# Recognition of a cupin domain by an antibody Fv

The target is a cupin type-2 domain-containing protein from Chloroflexota. Its site combines a largely hydrophobic strand surface with neighbouring loops, and the binder is an antibody Fv.

Target sequence: MKVFHLPESVKFDQHRPHAEPLHVDKMGRVLLFGLRPGQTVAEHSAPSSPVYIVVLSGKGIFTGGDGIEHVLGPGAMLVINPDESHAIRALEDALTFVAILHGSPWS

Starting binder: VH: EVQLVESGAEVKKPGASVKVSCKASGYTFTSHGITWVRQAPGQGLEWMGWITASYSITNYAQRLQGRVTMTTDTSTSTAYMELRSLRSDDTAVYYCARIVPDSRDKSNSWFDPWGQGTLVTVSS VL: DIQMTQSPSSLSASVGDRVTITCRASQSISNKLNWYQQKPGKAPKLLISAASRLQSGVPSRFSGSGSGTDFTLTISSLQPDDFATYYCQQNSTIRFTFGQGTKLEIK

Predicted structure:
Amino acid sequence: MKVFHLPESVKFDQHRPHAEPLHVDKMGRVLLFGLRPGQTVAEHSAPSSPVYIVVLSGKGIFTGGDGIEHVLGPGAMLVINPDESHAIRALEDALTFVAILHGSPWS
Amino acid sequence: EVQLVESGAEVKKPGASVKVSCKASGYTFTSHGITWVRQAPGQGLEWMGWITASYSITNYAQRLQGRVTMTTDTSTSTAYMELRSLRSDDTAVYYCARIVPDSRDKSNSWFDPWGQGTLVTVSS
Amino acid sequence: DIQMTQSPSSLSASVGDRVTITCRASQSISNKLNWYQQKPGKAPKLLISAASRLQSGVPSRFSGSGSGTDFTLTISSLQPDDFATYYCQQNSTIRFTFGQGTKLEIK
């Protein structure tokens, strides 16, 4: 059993989003994202897995395959379908969220 | 045709660092991981670690933890392996290889293709 | 980490011989075993995946068997091109490990 205190584990990079791998194995990935204000995770997809996201702090714009922008803050959870294109942008405050994916890191 | 082309041979002194490059072509670089494997003269293969290109997630062999850093540059489809605080027993050929998940059973994987190998010689 | 032990470390054989190389895992790895061939000065080449599946272009004289902890690579009738070093590699975890290798030499 591994225990994480998520607010204390978050890291940021000055120039780009930081993805901290809290746990990685053949069955799944648990990533802790830290975005400084205005940083973006560029549009991409995860073809073999849904992406489960829980927002921890700050607010961001989350855009899925339908192009609809959702402004989400702490306590929001979303499910991105396998192969669904998505993008994320931090607003005025640093945005932190956890992302969980199935399968190995190269699947 | 998928290819991995590594940088040229290097000669280093103990205590220095080396950074080997591995340029990928013929596939979507962000769709696979890159692993590094080394082979000392007359010895077997030693897995060093891997990196995913999409999020730069790494995993390093325990023996090398603290001395190795793997990175990628997606704009040039290039992976890098840096080994610090070199010792004479770090003399080896350093291979990069692409990690390929089995399309029939994604819990299975292998390394294909491999780079041509980069000889790093550490001598005083 | 999972230790992989190959036997023998080296082997002398003649063209036409049947050759058997074994690999043992320190814990069960199901069928998550690959075999590679390496010739001097060259990168390793994948021969067999999933313990028994021949890769495209690999001669049918090569075969693999086993599951769990004990695995075998067999060359049914040795050819001059088969003198090389052979490595098993587990992929049951994302922390890959290789056997020590088996050098196959001309008698």

Residues are numbered sequentially along each chain, not by an antibody convention. All structures and binding outcomes are predictions from modelled interfaces, not measurements. Each candidate is compared with the parent sequence, the best design so far.

## Candidate 1

Heavy S31->N alters a residue grazing target W106. Light N91->L and T93->V replace a backbone hydrogen-bond partner of target K26 and a marginal neighbour of it. The predicted consequence is greatly weakened binding. No reliable pose emerges, so the cause is unresolved, though greasier surroundings may suit the lysine poorly.

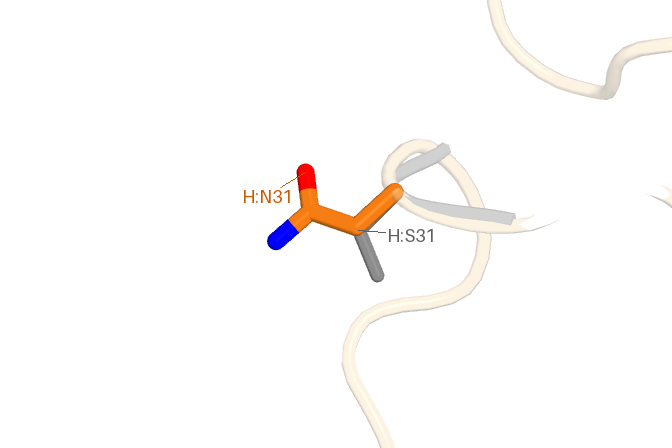
Heavy S31->N is laid onto the parent's pose, with the old side chain gray, the new one orange, and no target residue (blue in other close-ups) near enough to draw. In every panel, a dashed line is a polar contact in that particular model; the text goes by what most predictions agree on, which may be fewer bonds.

## Candidate 2

Heavy W50->V shrinks a residue lying against target V24, P105 and W106, while light I94->W enlarges one touching target V24, D25, K26 and W106. Predicted binding is far worse than the parent's, with no trustworthy pose. Moving bulk between these positions probably spoils the fit around W106.

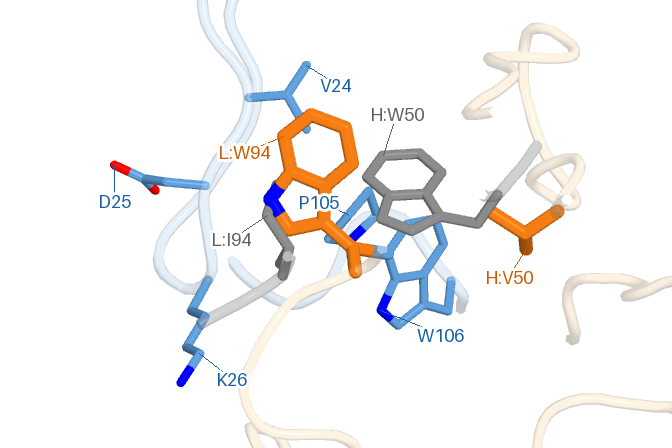
Light I94->W and heavy W50->V are shown with target V24, D25, K26, P105 and W106.

## Candidate 3

Heavy G33->S adds a side chain at the fringe of target W106. Heavy Y55->K replaces a ring that rests on target L31, F33 and H44 and hydrogen-bonds to H44. Introducing both sharply lowers predicted affinity and leaves the pose uncertain. A flexible, charged lysine is plausibly a poor substitute on this hydrophobic patch.

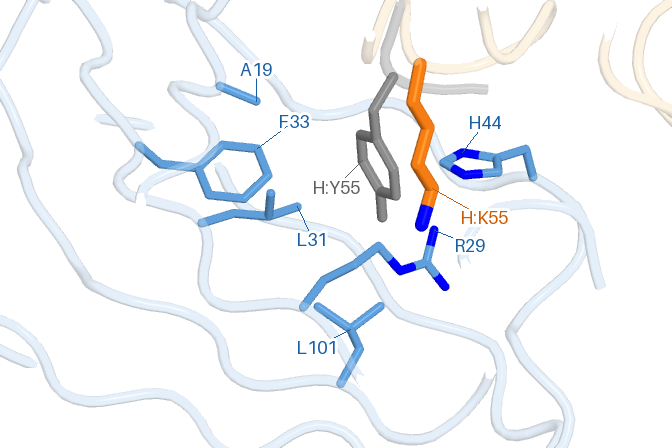
Heavy Y55->K is shown with target A19, R29, L31, F33, H44 and L101.

## Candidate 4

Heavy Y55->G removes that ring outright, and heavy S107->R changes a backbone hydrogen-bond partner of target K26. Were the binder to take on both, the expected result would be a large loss of binding. With no dependable pose, lost packing and repulsion from K26 both remain possible causes.

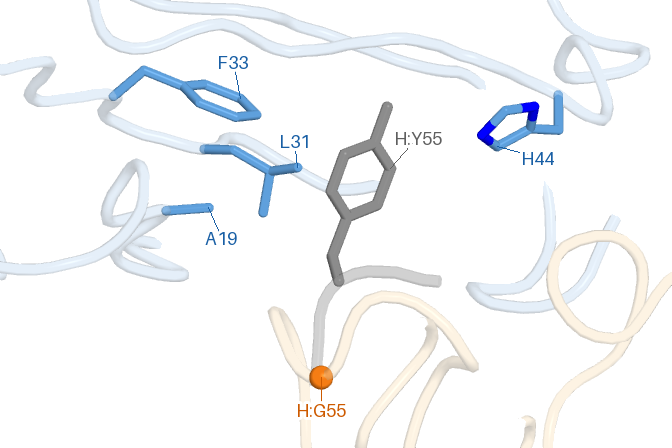
Heavy Y55->G is shown with target A19, L31, F33 and H44.

## Candidate 5

Heavy G33->F adds bulk near target W106, heavy Y55->R replaces the ring on target F33, and heavy I57->V shortens a contact with target P21 and L31. The modelled consequence is much weaker binding, without a settled pose. Loss of the ring is again a suspect, though the companion mutations could contribute.

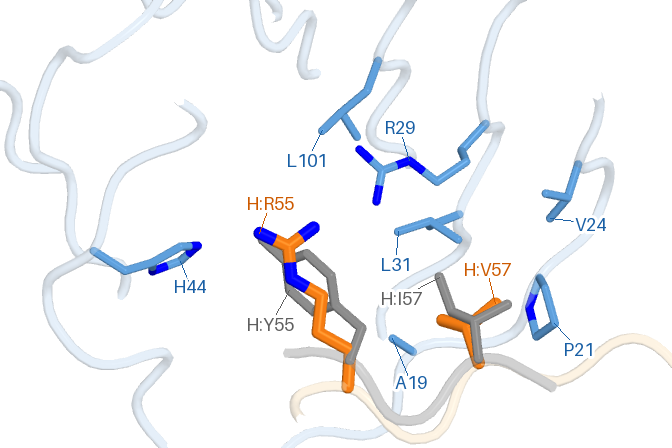
Heavy Y55->R and I57->V are shown with target A19, P21, V24, R29, L31, H44 and L101.

## Candidate 6

Light N91->D puts an acid at a backbone hydrogen bond to target K26, and light S92->W enlarges a residue that only brushes K26. Predicted binding is on par with the parent's. D91 keeps the bond and adds a salt bridge, while W92 stays peripheral. Heavy S109 also bonds to K26 and heavy T52 reaches target W106, but heavy W50 and T52 lose target P105, perhaps cancelling the gains. The parent is retained.

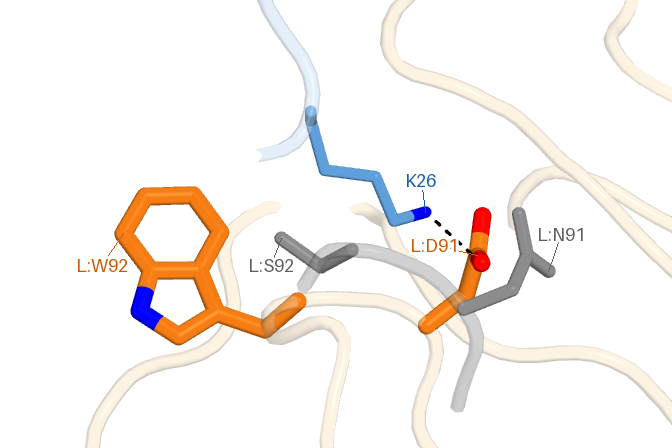
Light N91->D and S92->W are shown with target K26.

## Candidate 7

Heavy W50->F trims the ring against target V24, P105 and W106, and heavy I99->L reshapes another contact with W106. Introducing the pair greatly lowers predicted affinity, and no credible pose results. Both mutations conserve hydrophobicity, suggesting that exact shape matters here.

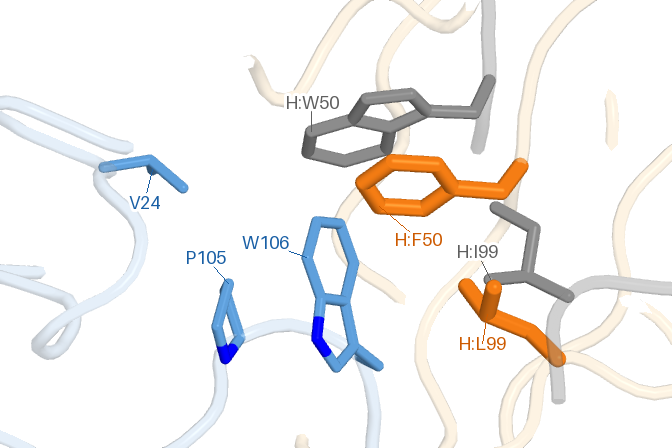
Heavy W50->F and I99->L are shown with target V24, P105 and W106.

## Candidate 8

Heavy I99->L, against target W106, now accompanies heavy K106->P and S109->D, whose original residues skim target S48 and target K26 and W106, respectively. The predicted result is essentially no change in binding, so the parent stays. L99 still meets W106, and P106 grazes target S104. D109 forms a salt bridge with K26 and both packs against and hydrogen-bonds to W106, yet these contacts bring no net benefit. Tolerance of L99 here points toward W50->F as the problem in candidate 7.

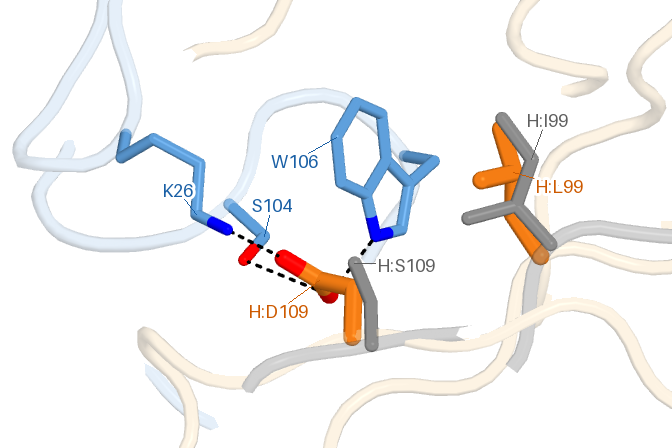
Heavy S109->D and I99->L are shown with target K26, S104 and W106.

## Candidate 9

Heavy Y55->F removes the hydroxyl from the ring contacting target L31, F33 and H44. Heavy P101->V alters a contact with target W106, and heavy S107->E a backbone bond to target K26. The predicted consequence is strengthened binding, and this becomes the parent sequence.

F55 gives up L31 and the hydrogen bond but covers target A19, F33, V41 and H44. V101 touches target W106 and S107, E107 keeps the backbone bond, and light I94 gains target P105. Broader nonpolar packing may explain the gain, although no mutation is isolated.

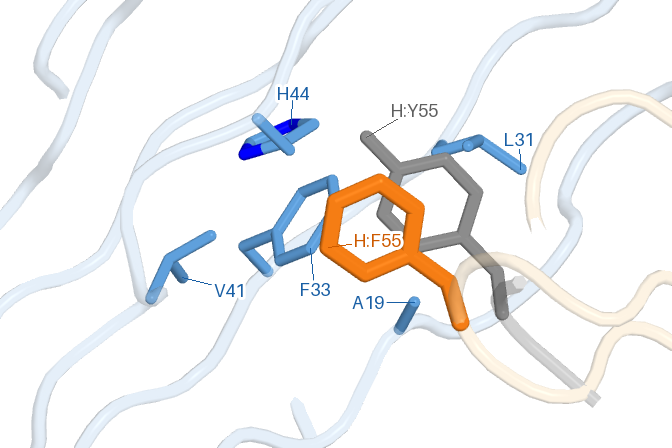
Heavy Y55->F is shown with target A19, L31, F33, V41 and H44.

## Candidate 10

Heavy W50->L shrinks a contact with target P105 and W106, while heavy V101->Y enlarges one with target W106 and S107. Modelled binding is far worse than the parent's, and the pose is unreliable. Like valine and phenylalanine, leucine may be too small to stand in for the indole, though Y101 could also interfere.

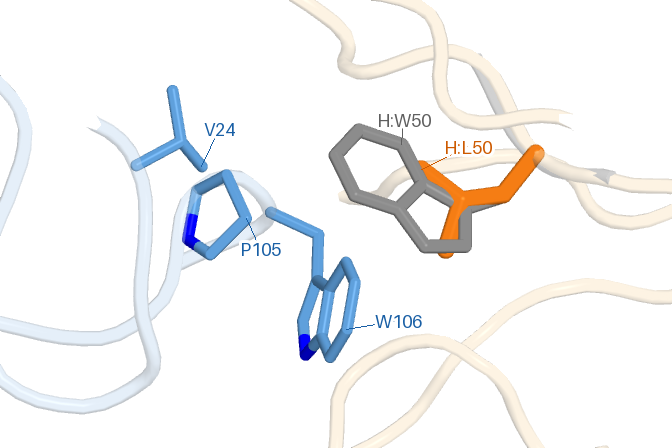
Heavy W50->L is laid onto the parent's pose beside target V24, P105 and W106.

## Candidate 11

Heavy T52->L changes a contact with target P105, heavy I57->V one with target A19, P21 and L31, and light T93->Y a residue skirting target K26. Together they steeply lower predicted affinity. No convincing pose is available to distinguish crowding by the larger residues from lost packing at heavy 57.

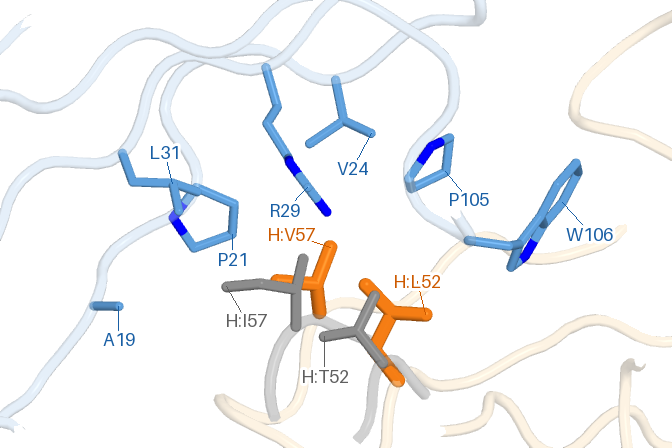
Heavy I57->V and T52->L are shown with target A19, P21, V24, R29, L31, P105 and W106.

## Candidate 12

Heavy S31->T modifies a glancing contact with target W106, and heavy T52->K replaces a residue resting on target P105. Were both adopted, a loss of binding would be expected. T31 remains marginal, while K52 trades packing for a hydrogen bond to the P105 backbone. A compact side chain probably fits better beside this proline.

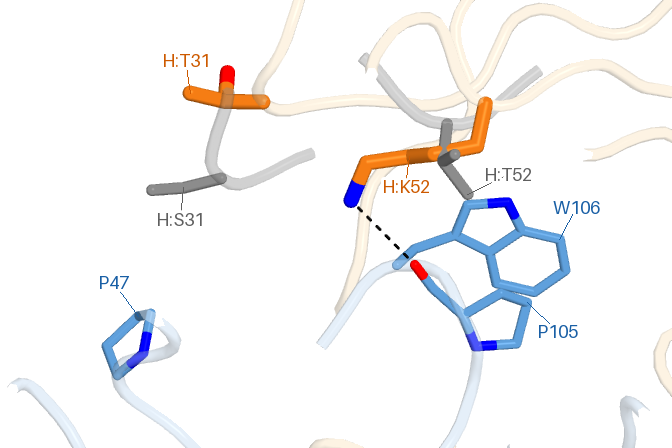
Heavy T52->K and S31->T are shown with target P47, P105 and W106.

## Candidate 13

Heavy S31->R lengthens the residue grazing target W106, and light N91->D revisits the backbone bond to target K26. The computed consequence is stronger binding, and both mutations enter the parent sequence. R31 reaches target P47 and forms a salt bridge with target D83, while D91 adds one with K26. Complementary charges plausibly help. Since D91 brought no net gain in candidate 6, R31 may matter more, but the backgrounds differ.

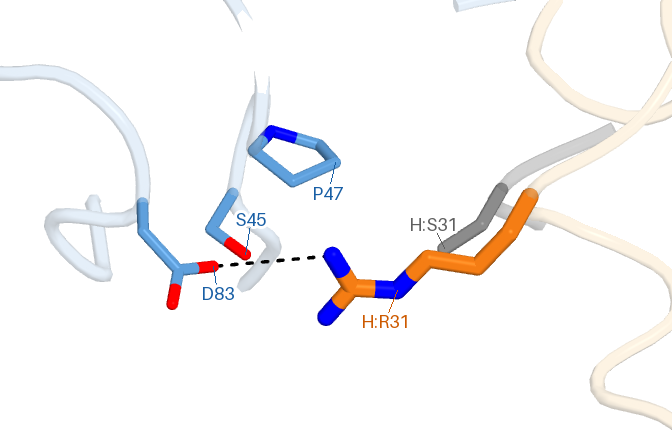
Heavy S31->R is shown with target S45, P47 and D83.

## Candidate 14

Heavy S54->L changes a residue with no consistent target contact, and heavy K106->R one that just reaches target S48. Predicted binding is better than the parent's, so both are carried forward. L54 lies against target H44, R106 against S48, and heavy I57 gains packing on target A19. The larger side chains appear to extend the interface at its rim.

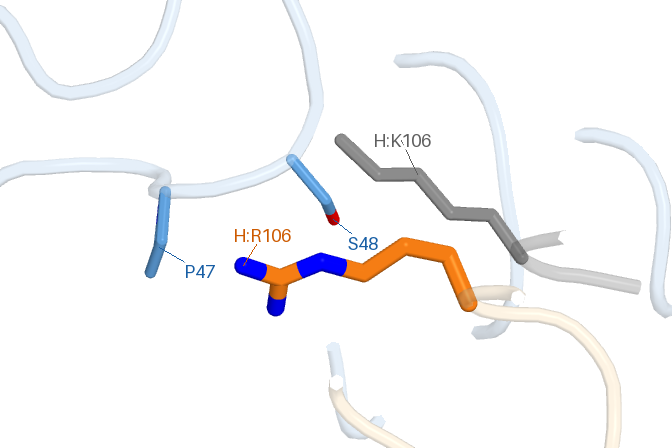
Heavy K106->R is shown with target P47 and S48.

## Candidate 15

Heavy G33->A adds a methyl near target W106, and heavy F55->N replaces the ring covering target A19, F33, V41 and H44. Introducing both drastically lowers predicted affinity. A33 packs against W106, but N55 merely brushes target L31. Heavy R31, I57 and S109 lose contacts with target S45, A19 and W106, respectively. Uncovering the hydrophobic patch probably loosens the wider interface.

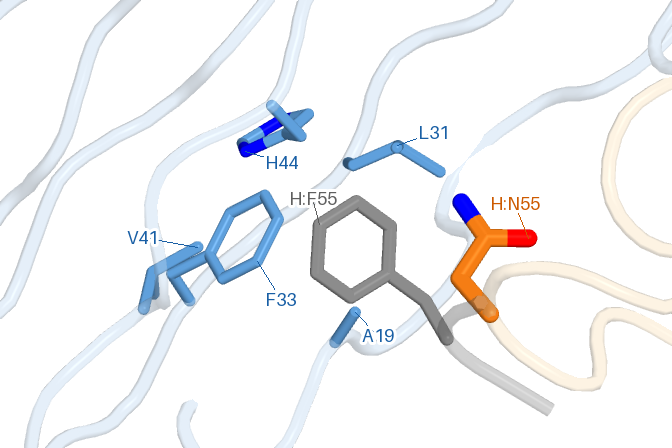
Heavy F55->N is shown with target A19, L31, F33, V41 and H44.

## Candidate 16

Heavy F55->T replaces the same ring, while heavy V101->Y enlarges the contact with target W106 and S107. The expected result is a large loss of binding. Y101 bonds to the target K26 backbone and packs against K26 and G103 through W106, but T55 only grazes target R29. Heavy R31, I57 and R106 also lose contacts. Extra loop contacts seemingly cannot compensate for the vacated strand patch.

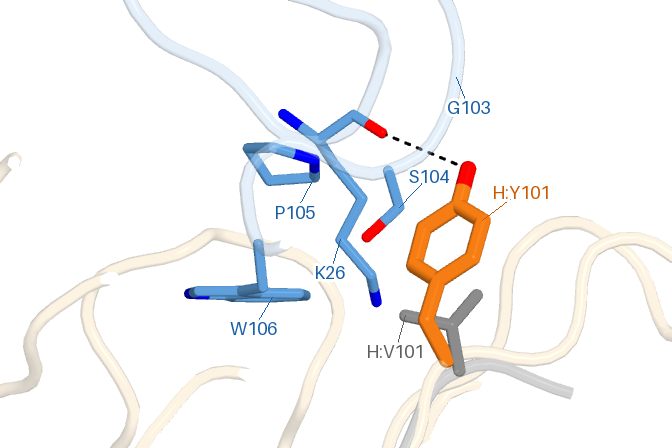
Heavy V101->Y is shown with target K26, G103, S104, P105 and W106, the parent being laid onto the new pose.

## Candidate 17

Heavy F55->Y restores the hydroxyl to the ring on target A19, F33, V41 and H44, and light F96->K replaces a contact with target W106. The predicted consequence is weakened binding. Y55 resumes its original contacts. K96 still touches W106 but brings positive charge near target K26, which loses its hydrogen bond from heavy S109. Repulsion is a likely contributor, alongside the shifted ring.

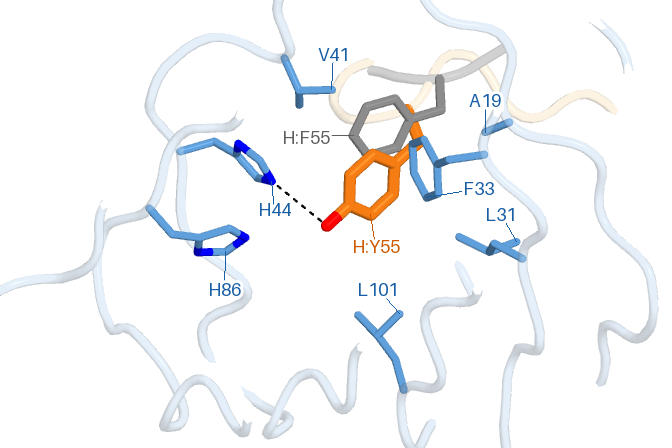
Heavy F55->Y is shown with target A19, L31, F33, V41, H44, H86 and L101.

## Candidate 18

Heavy R31->Y replaces a residue now hydrogen-bonded to target S45 and packed against P47, and heavy F55->V shrinks the ring covering the strand patch. Modelled binding is worse than the parent's. Y31 only skims target S45 and W106, V55 retains just target F33, and heavy I57 loses target A19. Valine seems to offer suitable chemistry but too little reach.

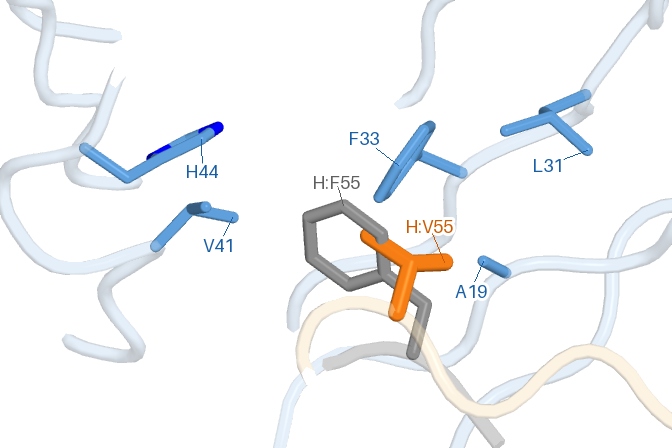
Heavy F55->V is shown with target A19, L31, F33, V41 and H44.

## What the target favors

Candidate 14 is the best design, with a confidently modelled interface and predicted binding far better than the start's. It carries heavy S31->R, S54->L, Y55->F, P101->V, K106->R and S107->E, plus light N91->D.

Final binder: VH: EVQLVESGAEVKKPGASVKVSCKASGYTFTRHGITWVRQAPGQGLEWMGWITALFSITNYAQRLQGRVTMTTDTSTSTAYMELRSLRSDDTAVYYCARIVVDSRDRENSWFDPWGQGTLVTVSS VL: DIQMTQSPSSLSASVGDRVTITCRASQSISNKLNWYQQKPGKAPKLLISAASRLQSGVPSRFSGSGSGTDFTLTISSLQPDDFATYYCQQDSTIRFTFGQGTKLEIK

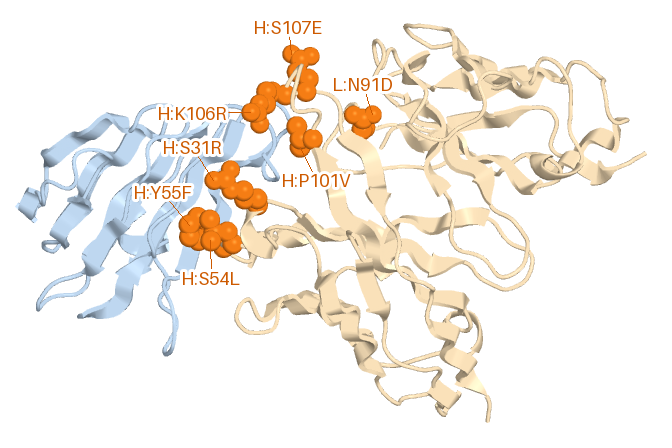
The final complex shows the target in pale blue, the binder in pale orange, and side chains differing from the start as orange spheres.

The predictions favor an aromatic ring at heavy 55, preferably phenylalanine, on target A19, F33, V41 and H44, flanked by heavy L54 and I57. Around target P105 and W106, they favor the large indole of heavy W50, compact heavy T52, aliphatic residues at heavy 99 and 101, and hydrophobic light I94 and F96. Target K26 suits an acid at light 91 and hydrogen bonds from heavy 107 and 109, while arginines at heavy 31 and 106 reach the loop bearing target S45, P47 and S48.

Although these mutations were tested only in combination, the predictions argue against small or charged residues at heavy 55, a smaller heavy 50, long side chains at heavy 52, and positive charge beside target K26.